# Side-chain replacements in a nanobody directed at a B30.2/SPRY domain

Target, a B30.2/SPRY domain-containing protein from Episquamata: FSSLSSSAPTENITLDPDTAHPRLILSEDRKSVRQGEVRQDLPDNPERFDTQTYVLGCEGFTSGRHFWEVTVGSERGWWVGVARKSVKRKGVFSSGPMEGIWVFGKRGGLIRLFSPQVLLPLKRIRVALNYEGGRVSFYDADTAALLRAFPAASFSGETLQPFFYVSAKGHLALSEGRDRQGSRFAAEYASLCHLS

Starting nanobody (VHH, 120 residues): QVQLVESGGGLVQAGGSLRLSCAASGFTGLITDSAWYRQAPGKQRELVAAILEDGTTIYADFVKGRFTISRGNAKNTVYLQMNSLSVEDTAVYYCATEIVDGGGNYHDYWGQGTQVTVSS

Computed backbone of the complex, before any changes:
Amino acid sequence: FSSLSSSAPTENITLDPDTAHPRLILSEDRKSVRQGEVRQDLPDNPERFDTQTYVLGCEGFTSGRHFWEVTVGSERGWWVGVARKSVKRKGVFSSGPMEGIWVFGKRGGLIRLFSPQVLLPLKRIRVALNYEGGRVSFYDADTAALLRAFPAASFSGETLQPFFYVSAKGHLALSEGRDRQGSRFAAEYASLCHLS
Amino acid sequence: QVQLVESGGGLVQAGGSLRLSCAASGFTGLITDSAWYRQAPGKQRELVAAILEDGTTIYADFVKGRFTISRGNAKNTVYLQMNSLSVEDTAVYYCATEIVDGGGNYHDYWGQGTQVTVSS
């Protein structure tokens, strides 16, 4: 399974500022996000999450196998994964495959999604999307350990985008993409989404 | 105000079964994750089972297939079916749930606990 290899090609994911909840602060290169304490005065455009502190990646997938890596903080809540482009944007809603959301992470301290030994110190998460196979999986990017895998789903006809949640005072950062030789992509790809 | 009420605890012989229930009321918003924890005298509270917002279930290793966590249709009730009970399962069992309110804020709530006593 190629997603277990540290040399596998990875996508150069950037964050879409038009989808970001108003408390989320994106870096200028759109490669990192944190939740601030203050709601920014941003437009309530249809694509923006207005209640839950979510943001999408710019990249939309309709076929193929895709991987990307996210550096996560260990002290605050975060989710990483994929969502259908058609996911609900307004109000409070459940976050699961029935709603078009496939994620791995933690929120609060009440429930842990996986063994504490696997979680600590979990720093880099590899998200794996197999579109035709209908599969979303999550790996420790450093050890290649499988952290979570969803049962097969049908994505047919849907565009899938990277999906992120960051709790109060939380943060996460996207790794630069790598080609088949492990070379990093040029930085100019990182800003294409916010120009639309 | 939010209330979690556990029921279904009691005395049972080893090898027997119990079904615990936890009903949530007095909240606005959505229930997300729910869990059962237990605490035996002199021990730390430990996770028994969890059911996540997306329906994924998680079980502690000591469960070994004997327990099943589930939800009612309205998602305001969480169950723990406990089979093949042994003396080591004697503890106070606590329901816990996370709720996201209308402002997008997450809160954790705990029940008062229900005693499970397994006799040999």

The site is built mostly from target loops. One runs through Arg107, Leu110 and Ile111, placing a positive charge beside aliphatic side chains. Another offers the nonpolar Val92 and Phe93, followed by Ser94 and Ser95, while a strand contributes Arg148.

In the starting complex, binder Tyr37, Ala96, Asp108 and Trp110 gather around target Leu110. Binder Glu53 and Glu98 form salt bridges with target Arg107, and binder Asp54 pairs with target Arg148. Residues are numbered sequentially along each chain, without an antibody numbering scheme.

All structures and binding effects described here are computed, and none has been measured. Each step makes replacements in the binder and compares the result with the parent sequence, meaning the best design up to that point.

## Loop positions facing target Arg148, Ile111 and Val92

Step 1 combines Asp54→Ser in CDR2 with Gly104→Ala in CDR3, and the variant is a poorer predicted binder. In the parent, Asp54 makes its salt bridge with target Arg148, while Gly104 only grazes target Thr51. The variant cannot be placed reliably on the target, so its contacts are unknown. Serine gives up the negative charge and alanine restricts a flexible backbone, and either change could be responsible.

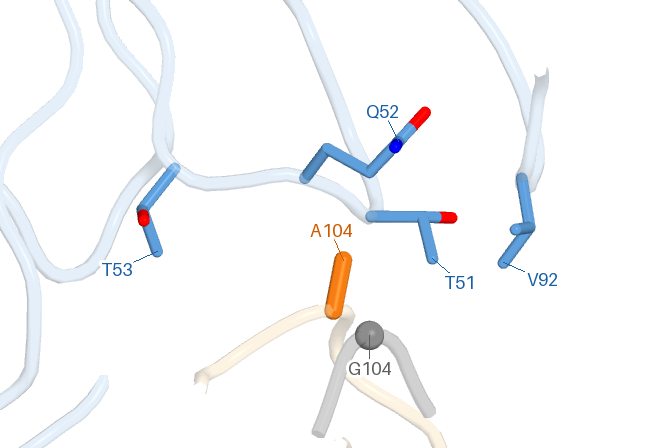
Gly104→Ala near target Thr51, Gln52, Thr53 and Val92, with the old side chain in gray, the new one in orange and target residues in blue. Only one of the repeated predictions is pictured each time, with dashes for its possible hydrogen bonds; the discussion ignores those that don't recur across predictions.

In step 2, Asp33→Ser in CDR1 and Asp101→Tyr in CDR3 are together predicted to be deleterious. Asp33 originally rests against target Ile111, and Asp101 lies at the fringe of target Val92. Again no dependable binding geometry emerges. Both replacements remove a carboxylate, one shrinking the side chain and the other enlarging it, but their effects cannot be separated.

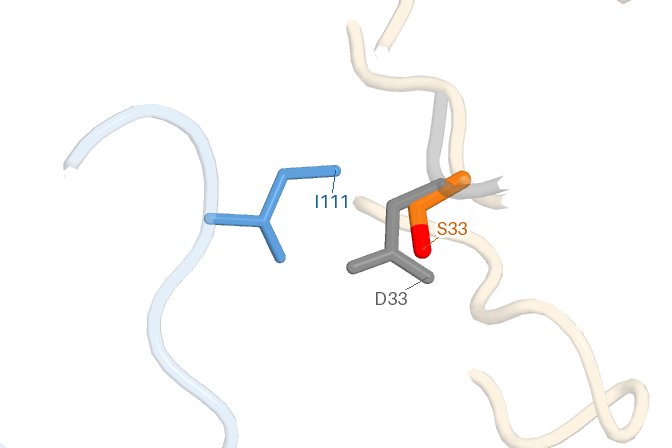
Asp33→Ser beside target Ile111, with the variant superimposed on the parent's pose.

Step 3 pairs Leu30→Tyr in CDR1 with Asp101→Glu, and the result is inferior by the score. Leu30 makes a nonpolar contact with target Val92 and Phe93, whereas Asp101 scarcely reaches the surface. A larger, hydroxyl-bearing ring may fit that patch less well than leucine, although the modelled complex is too uncertain to show this or to rule out the longer acid as the cause. The starting design remains the parent sequence.

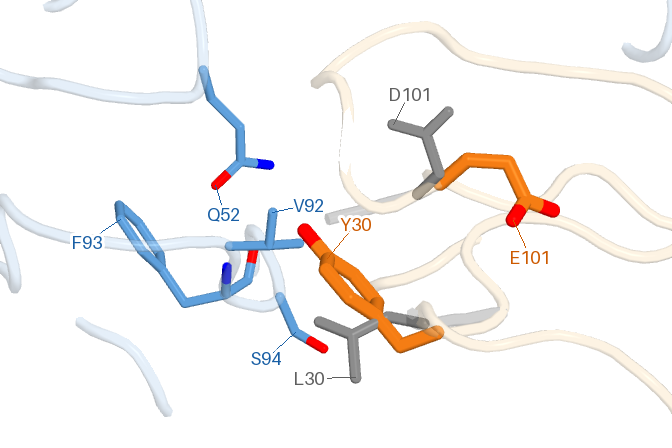
Leu30→Tyr and Asp101→Glu overlaid on the parent's pose, with target Gln52, Val92, Phe93 and Ser94.

## The margins of the contact surface

Step 4, Ile58→Met in CDR2, is predicted to be neutral. Isoleucine only brushes target Leu113 and Phe114, while the longer, unbranched methionine reaches far enough to lie against the Phe114 ring. The added contact seems to be worth little, perhaps because a flexible side chain must be held still to make it. The parent keeps Ile58.

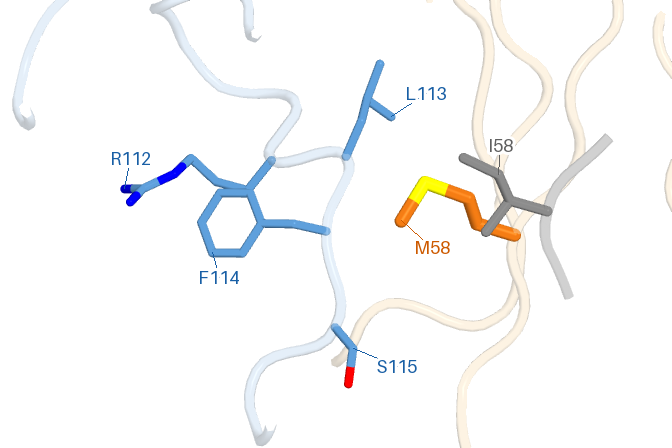
Ile58→Met alongside target Arg112, Leu113, Phe114 and Ser115.

With Ser34→Gln in CDR1, step 5 gives neither a better nor a poorer predicted binder. Both side chains make only marginal contact with target Ile111. The longer amide is accommodated but finds no hydrogen-bonding partner on the target, and the replacement is not retained.

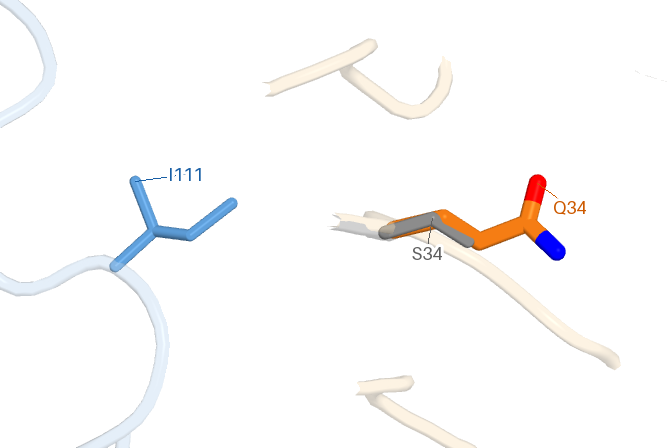
Ser34→Gln next to target Ile111.

Step 6 introduces Gly102→Trp in CDR3 and yields a better predicted binder. Glycine, having no side chain, merely skims target Thr51 and Val92, whereas the indole of tryptophan settles against Val92. Covering this nonpolar residue plausibly explains the gain, which comes despite the loss of a hydrogen bond from binder Tyr106 to target Arg107. Trp102 enters the parent sequence.

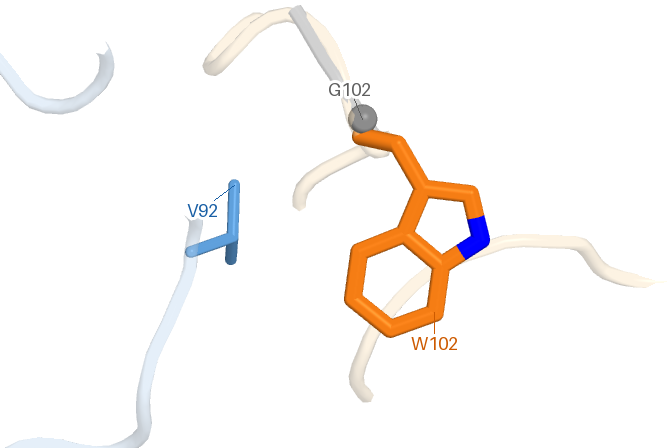
Gly102→Trp with target Val92.

Leu30→Ile and the CDR2 replacement Thr56→Glu make up step 7, which is inferior to the new parent by the score. Isoleucine preserves the contacts of leucine with target Val92 and Phe93. At binder position 56, a hydrogen bond to target Arg148 gives way to packing and a salt bridge with the same arginine. These contacts look favorable and do not explain the decline. Neither replacement is kept.

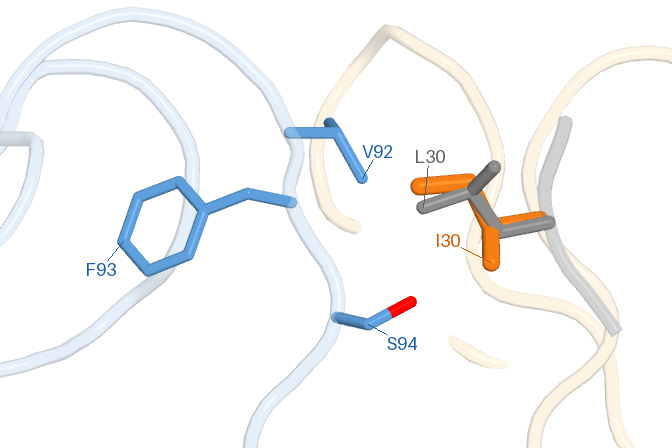
Leu30→Ile facing target Val92, Phe93 and Ser94.

Step 8 tests Ile58→Tyr, which is level with the parent by the score. In this parent Ile58 has no persistent contact with the target, and the tyrosine ring only just reaches target Phe114. Taken with the methionine variant, this suggests a peripheral position that accepts quite different large side chains without profiting from them. Ile58 stays.

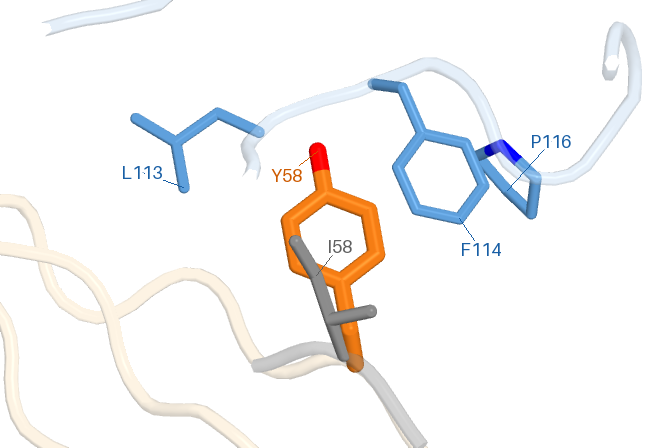
Ile58→Tyr near target Leu113, Phe114 and Pro116.

## CDR3 and target Arg107

In step 9, the CDR3 replacements Glu98→Gln and Trp102→Leu are jointly predicted to be neutral. Glu98 lies against target Arg107 and forms a salt bridge with it, while the uncharged glutamine instead hydrogen-bonds to that residue's backbone. Leu102 makes only glancing contact with target Thr51 and Val92, giving up the packing of tryptophan. A gain at one position may offset a loss at the other, or both effects may be small. The parent is unchanged.

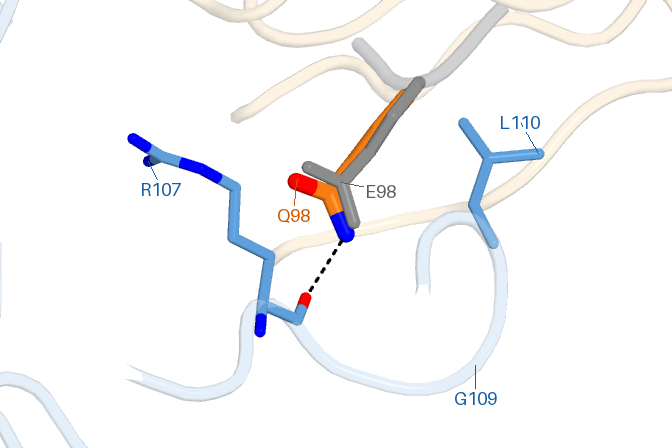
Glu98→Gln beside target Arg107, Gly109 and Leu110.

Step 10 makes the single replacement Glu98→Gly, and the variant is a far better predicted binder. The packing and salt bridge between Glu98 and target Arg107 disappear, and glycine itself hardly touches target Leu110. The nanobody, however, shifts on the target. Binder Asp33 gains a hydrogen bond to the backbone of target Arg107, binder Ala50 meets target Ile111, and binder Glu53 packs against target Trp79 in place of Ser94 and Ser95. Binder Tyr106 loses its contact with target Tyr165.

A reasonable inference is that the glutamate's bulk obstructs a better seating of the target loop, an obstacle that the similarly sized glutamine would not remove. A salt bridge can thus cost more than it returns, particularly when another acid, here binder Glu53, already pairs with the same arginine. Gly98 joins Trp102 in the parent sequence.

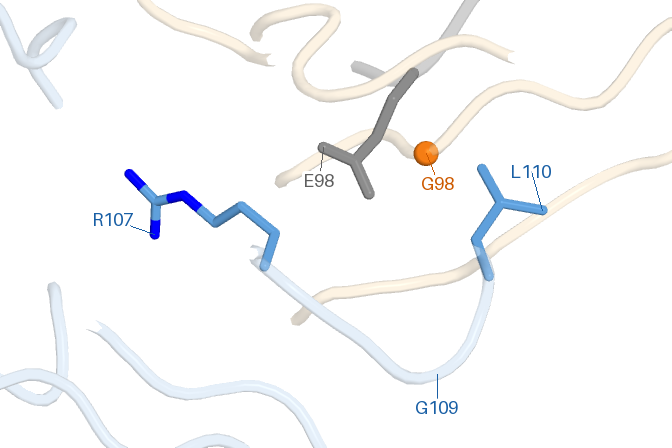
Glu98→Gly with target Arg107, Gly109 and Leu110.

## CDR2 and the target strand bearing Arg148

Step 11 joins Ala50→Gly with Thr56→Tyr, both in CDR2, and the pair is predicted to be beneficial. Removing the methyl group at position 50 leaves only a faint contact with target Ile111. Tyr56 exchanges the threonine's hydrogen bond to target Arg148 for packing against that residue, and it hydrogen-bonds to the backbone of target Leu147.

Tyrosine suits such a surface because its ring can lie along an arginine while its hydroxyl reaches a polar partner further away. The glycine may also contribute by making room, and since neither replacement is tested alone, the credit belongs to the pair. Both are carried forward.

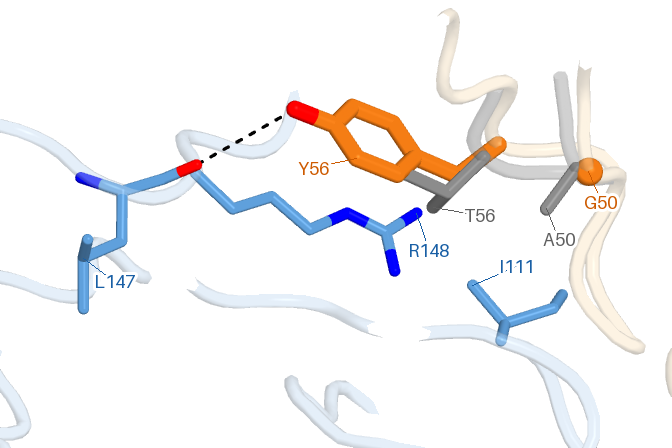
Thr56→Tyr and Ala50→Gly with target Ile111, Leu147 and Arg148.

## Around the target loop from Arg107 to Ile111

Asp108→Glu in CDR3, step 12, gives an equivalent predicted binder. Either acid lies against target Leu110, and the extra methylene of glutamate lets it add a hydrogen bond to the backbone of target Gly109. That bond may do little more than replace one made with water. Asp108 is retained.

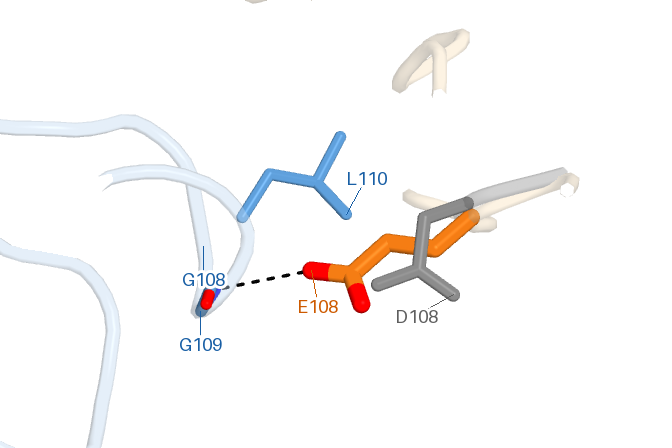
Asp108→Glu alongside target Gly108, Gly109 and Leu110.

Step 13 combines Asp33→Phe in CDR1 with Val100→Tyr in CDR3 and is predicted to be strongly deleterious. Asp33 hydrogen-bonds to the backbone of target Arg107 and touches target Ile111. The phenylalanine side chain cannot form such a bond and lies instead against target Arg107, Leu110 and Leu113. Val100 sits against target Val92 and Arg107, whereas tyrosine reaches target Gln52, Trp79 and Tyr165.

The binder also moves. Its Leu52 meets target Phe114 and its Glu53 returns to packing against target Ser94 and Ser95, but Glu53 loses both its contact with target Trp79 and its salt bridge with target Arg107. Binder Tyr37 no longer hydrogen-bonds to the backbone of target Leu110. One or both rings probably displace the nanobody, and the new packing fails to compensate. The variant is set aside.

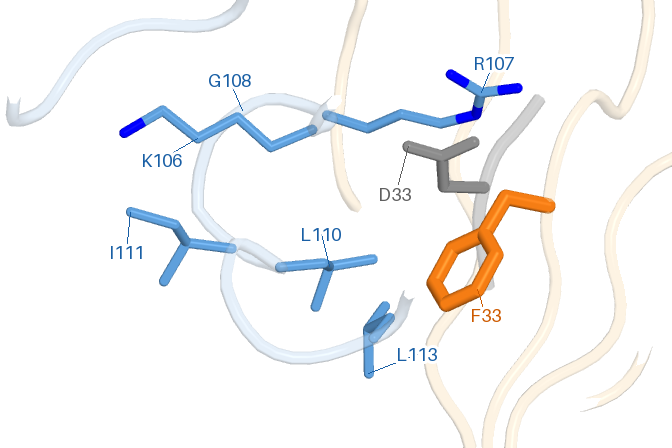
Asp33→Phe among target Lys106, Arg107, Gly108, Leu110, Ile111 and Leu113.

In step 14, Glu53→Asp in CDR2 is predicted to be neutral. The shorter acid keeps the contact with target Trp79 and the salt bridge with target Arg107, but lacks glutamate's hydrogen bonds to the backbone and side chain of target Ser95. Target Arg107 also loses its packing with binder Thr32 and its backbone hydrogen bond with binder Asp33. Tolerance of these losses suggests that charge matters more than reach at position 53, although no uncharged residue is tested there. The parent keeps Glu53.

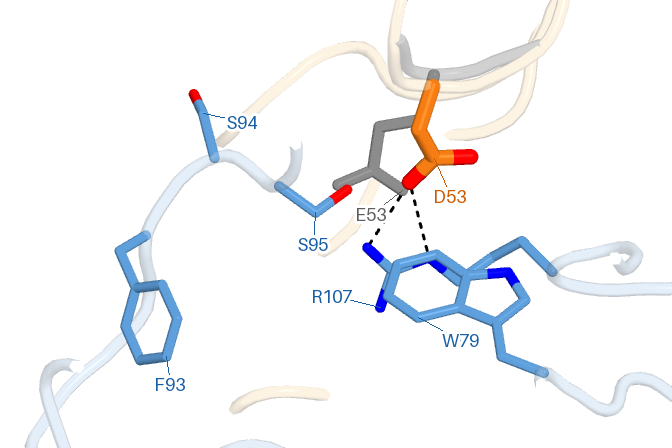
Glu53→Asp near target Trp79, Phe93, Ser94, Ser95 and Arg107.

Step 15, Leu52→Asp in CDR2 with Tyr106→Phe in CDR3, produces a much poorer predicted binder. Leu52 is only loosely in touch with target Gly105 and Ile111, while aspartate forms a salt bridge with target Arg148. Tyr106 rests on target Arg107 and Gly108, and phenylalanine contacts target Trp79, Arg107 and Tyr165.

As the complex rearranges, binder Thr32 gains a hydrogen bond to target Arg107. However, binder Asp33 and Tyr37 lose their hydrogen bonds to the target backbone, and binder Glu53 leaves target Trp79. The resemblance to step 13 suggests that the parent's seating matters more than the added contacts, though either replacement could cause the movement. Neither is adopted.

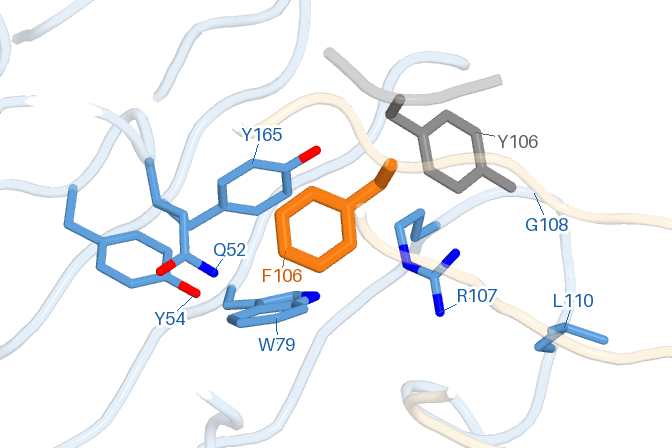
Tyr106→Phe with target residues including Gln52, Tyr54, Trp79, Arg107, Gly108 and Tyr165.

Ser34→Phe in CDR1, step 16, is far inferior by the score. Serine lightly touches target Ile111, and phenylalanine makes no lasting target contact, yet the nanobody changes position. Binder Asp33 trades its backbone hydrogen bond with target Arg107 for a salt bridge. Binder Glu53 gains a hydrogen bond to target Ser94 but parts from target Trp79 and the Ser95 backbone, while binder Tyr106 hydrogen-bonds to target Tyr54.

Because the flexible glutamine is tolerated here in an earlier parent, the rigid ring may be disturbing the nanobody's own packing and affecting the interface indirectly. Ser34 remains.

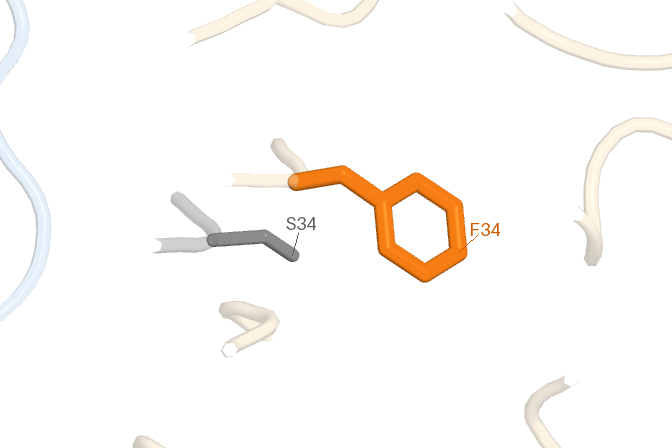
Ser34→Phe, with no target residue close enough to be drawn.

## The interface as a whole

The best design of the series carries Ala50→Gly, Thr56→Tyr, Glu98→Gly and Gly102→Trp. It is a far better predicted binder than the starting design, and its interface is modelled with confidence.

Its sequence is: QVQLVESGGGLVQAGGSLRLSCAASGFTGLITDSAWYRQAPGKQRELVAGILEDGYTIYADFVKGRFTISRGNAKNTVYLQMNSLSVEDTAVYYCATGIVDWGGNYHDYWGQGTQVTVSS

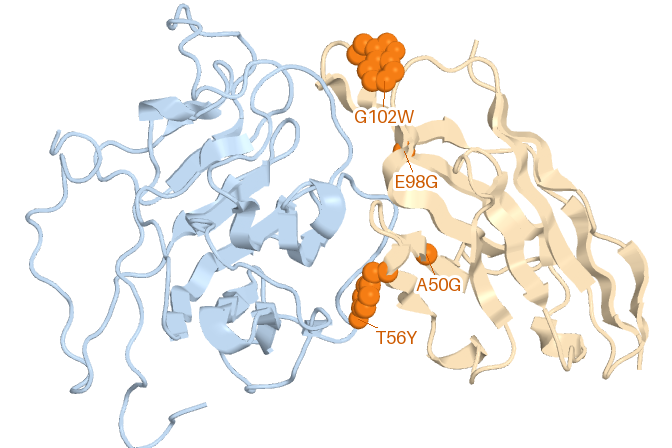
The whole final complex, with the target in pale blue, the binder in pale orange and side chains that differ from the start as orange spheres.

The predictions favor a binder that makes room for the target loop from Arg107 to Ile111 and grips its backbone. On the binder, this means glycine at position 98, hydrogen bonds from Asp33 and Tyr37, and packing by Tyr37, Ala96, Asp108 and Trp110 around target Leu110. An acid at binder position 53, either glutamate or aspartate, pairs with target Arg107 and rests against target Trp79, while binder Thr32, Val100 and Tyr106 flank the arginine.

Beyond this loop, the predictions favor nonpolar cover for target Val92, supplied by binder Leu30, Val100 and Trp102. At target Leu147 and Arg148 they favor binder Tyr56, tested only together with Gly50, alongside the salt bridge from Asp54. Binder position 58 is indifferent to the replacements tried, and position 108 accepts either acid.

The predictions disfavor phenylalanine at binder position 34, aromatic rings at 33 and 100 together, and Asp52 combined with Phe106. Each of these shifts the nanobody, separates its Glu53 from target Trp79 and disrupts hydrogen bonding to the target backbone. An added salt bridge is no assurance of better predicted binding at this site, where the fit of the whole loop appears to count for more.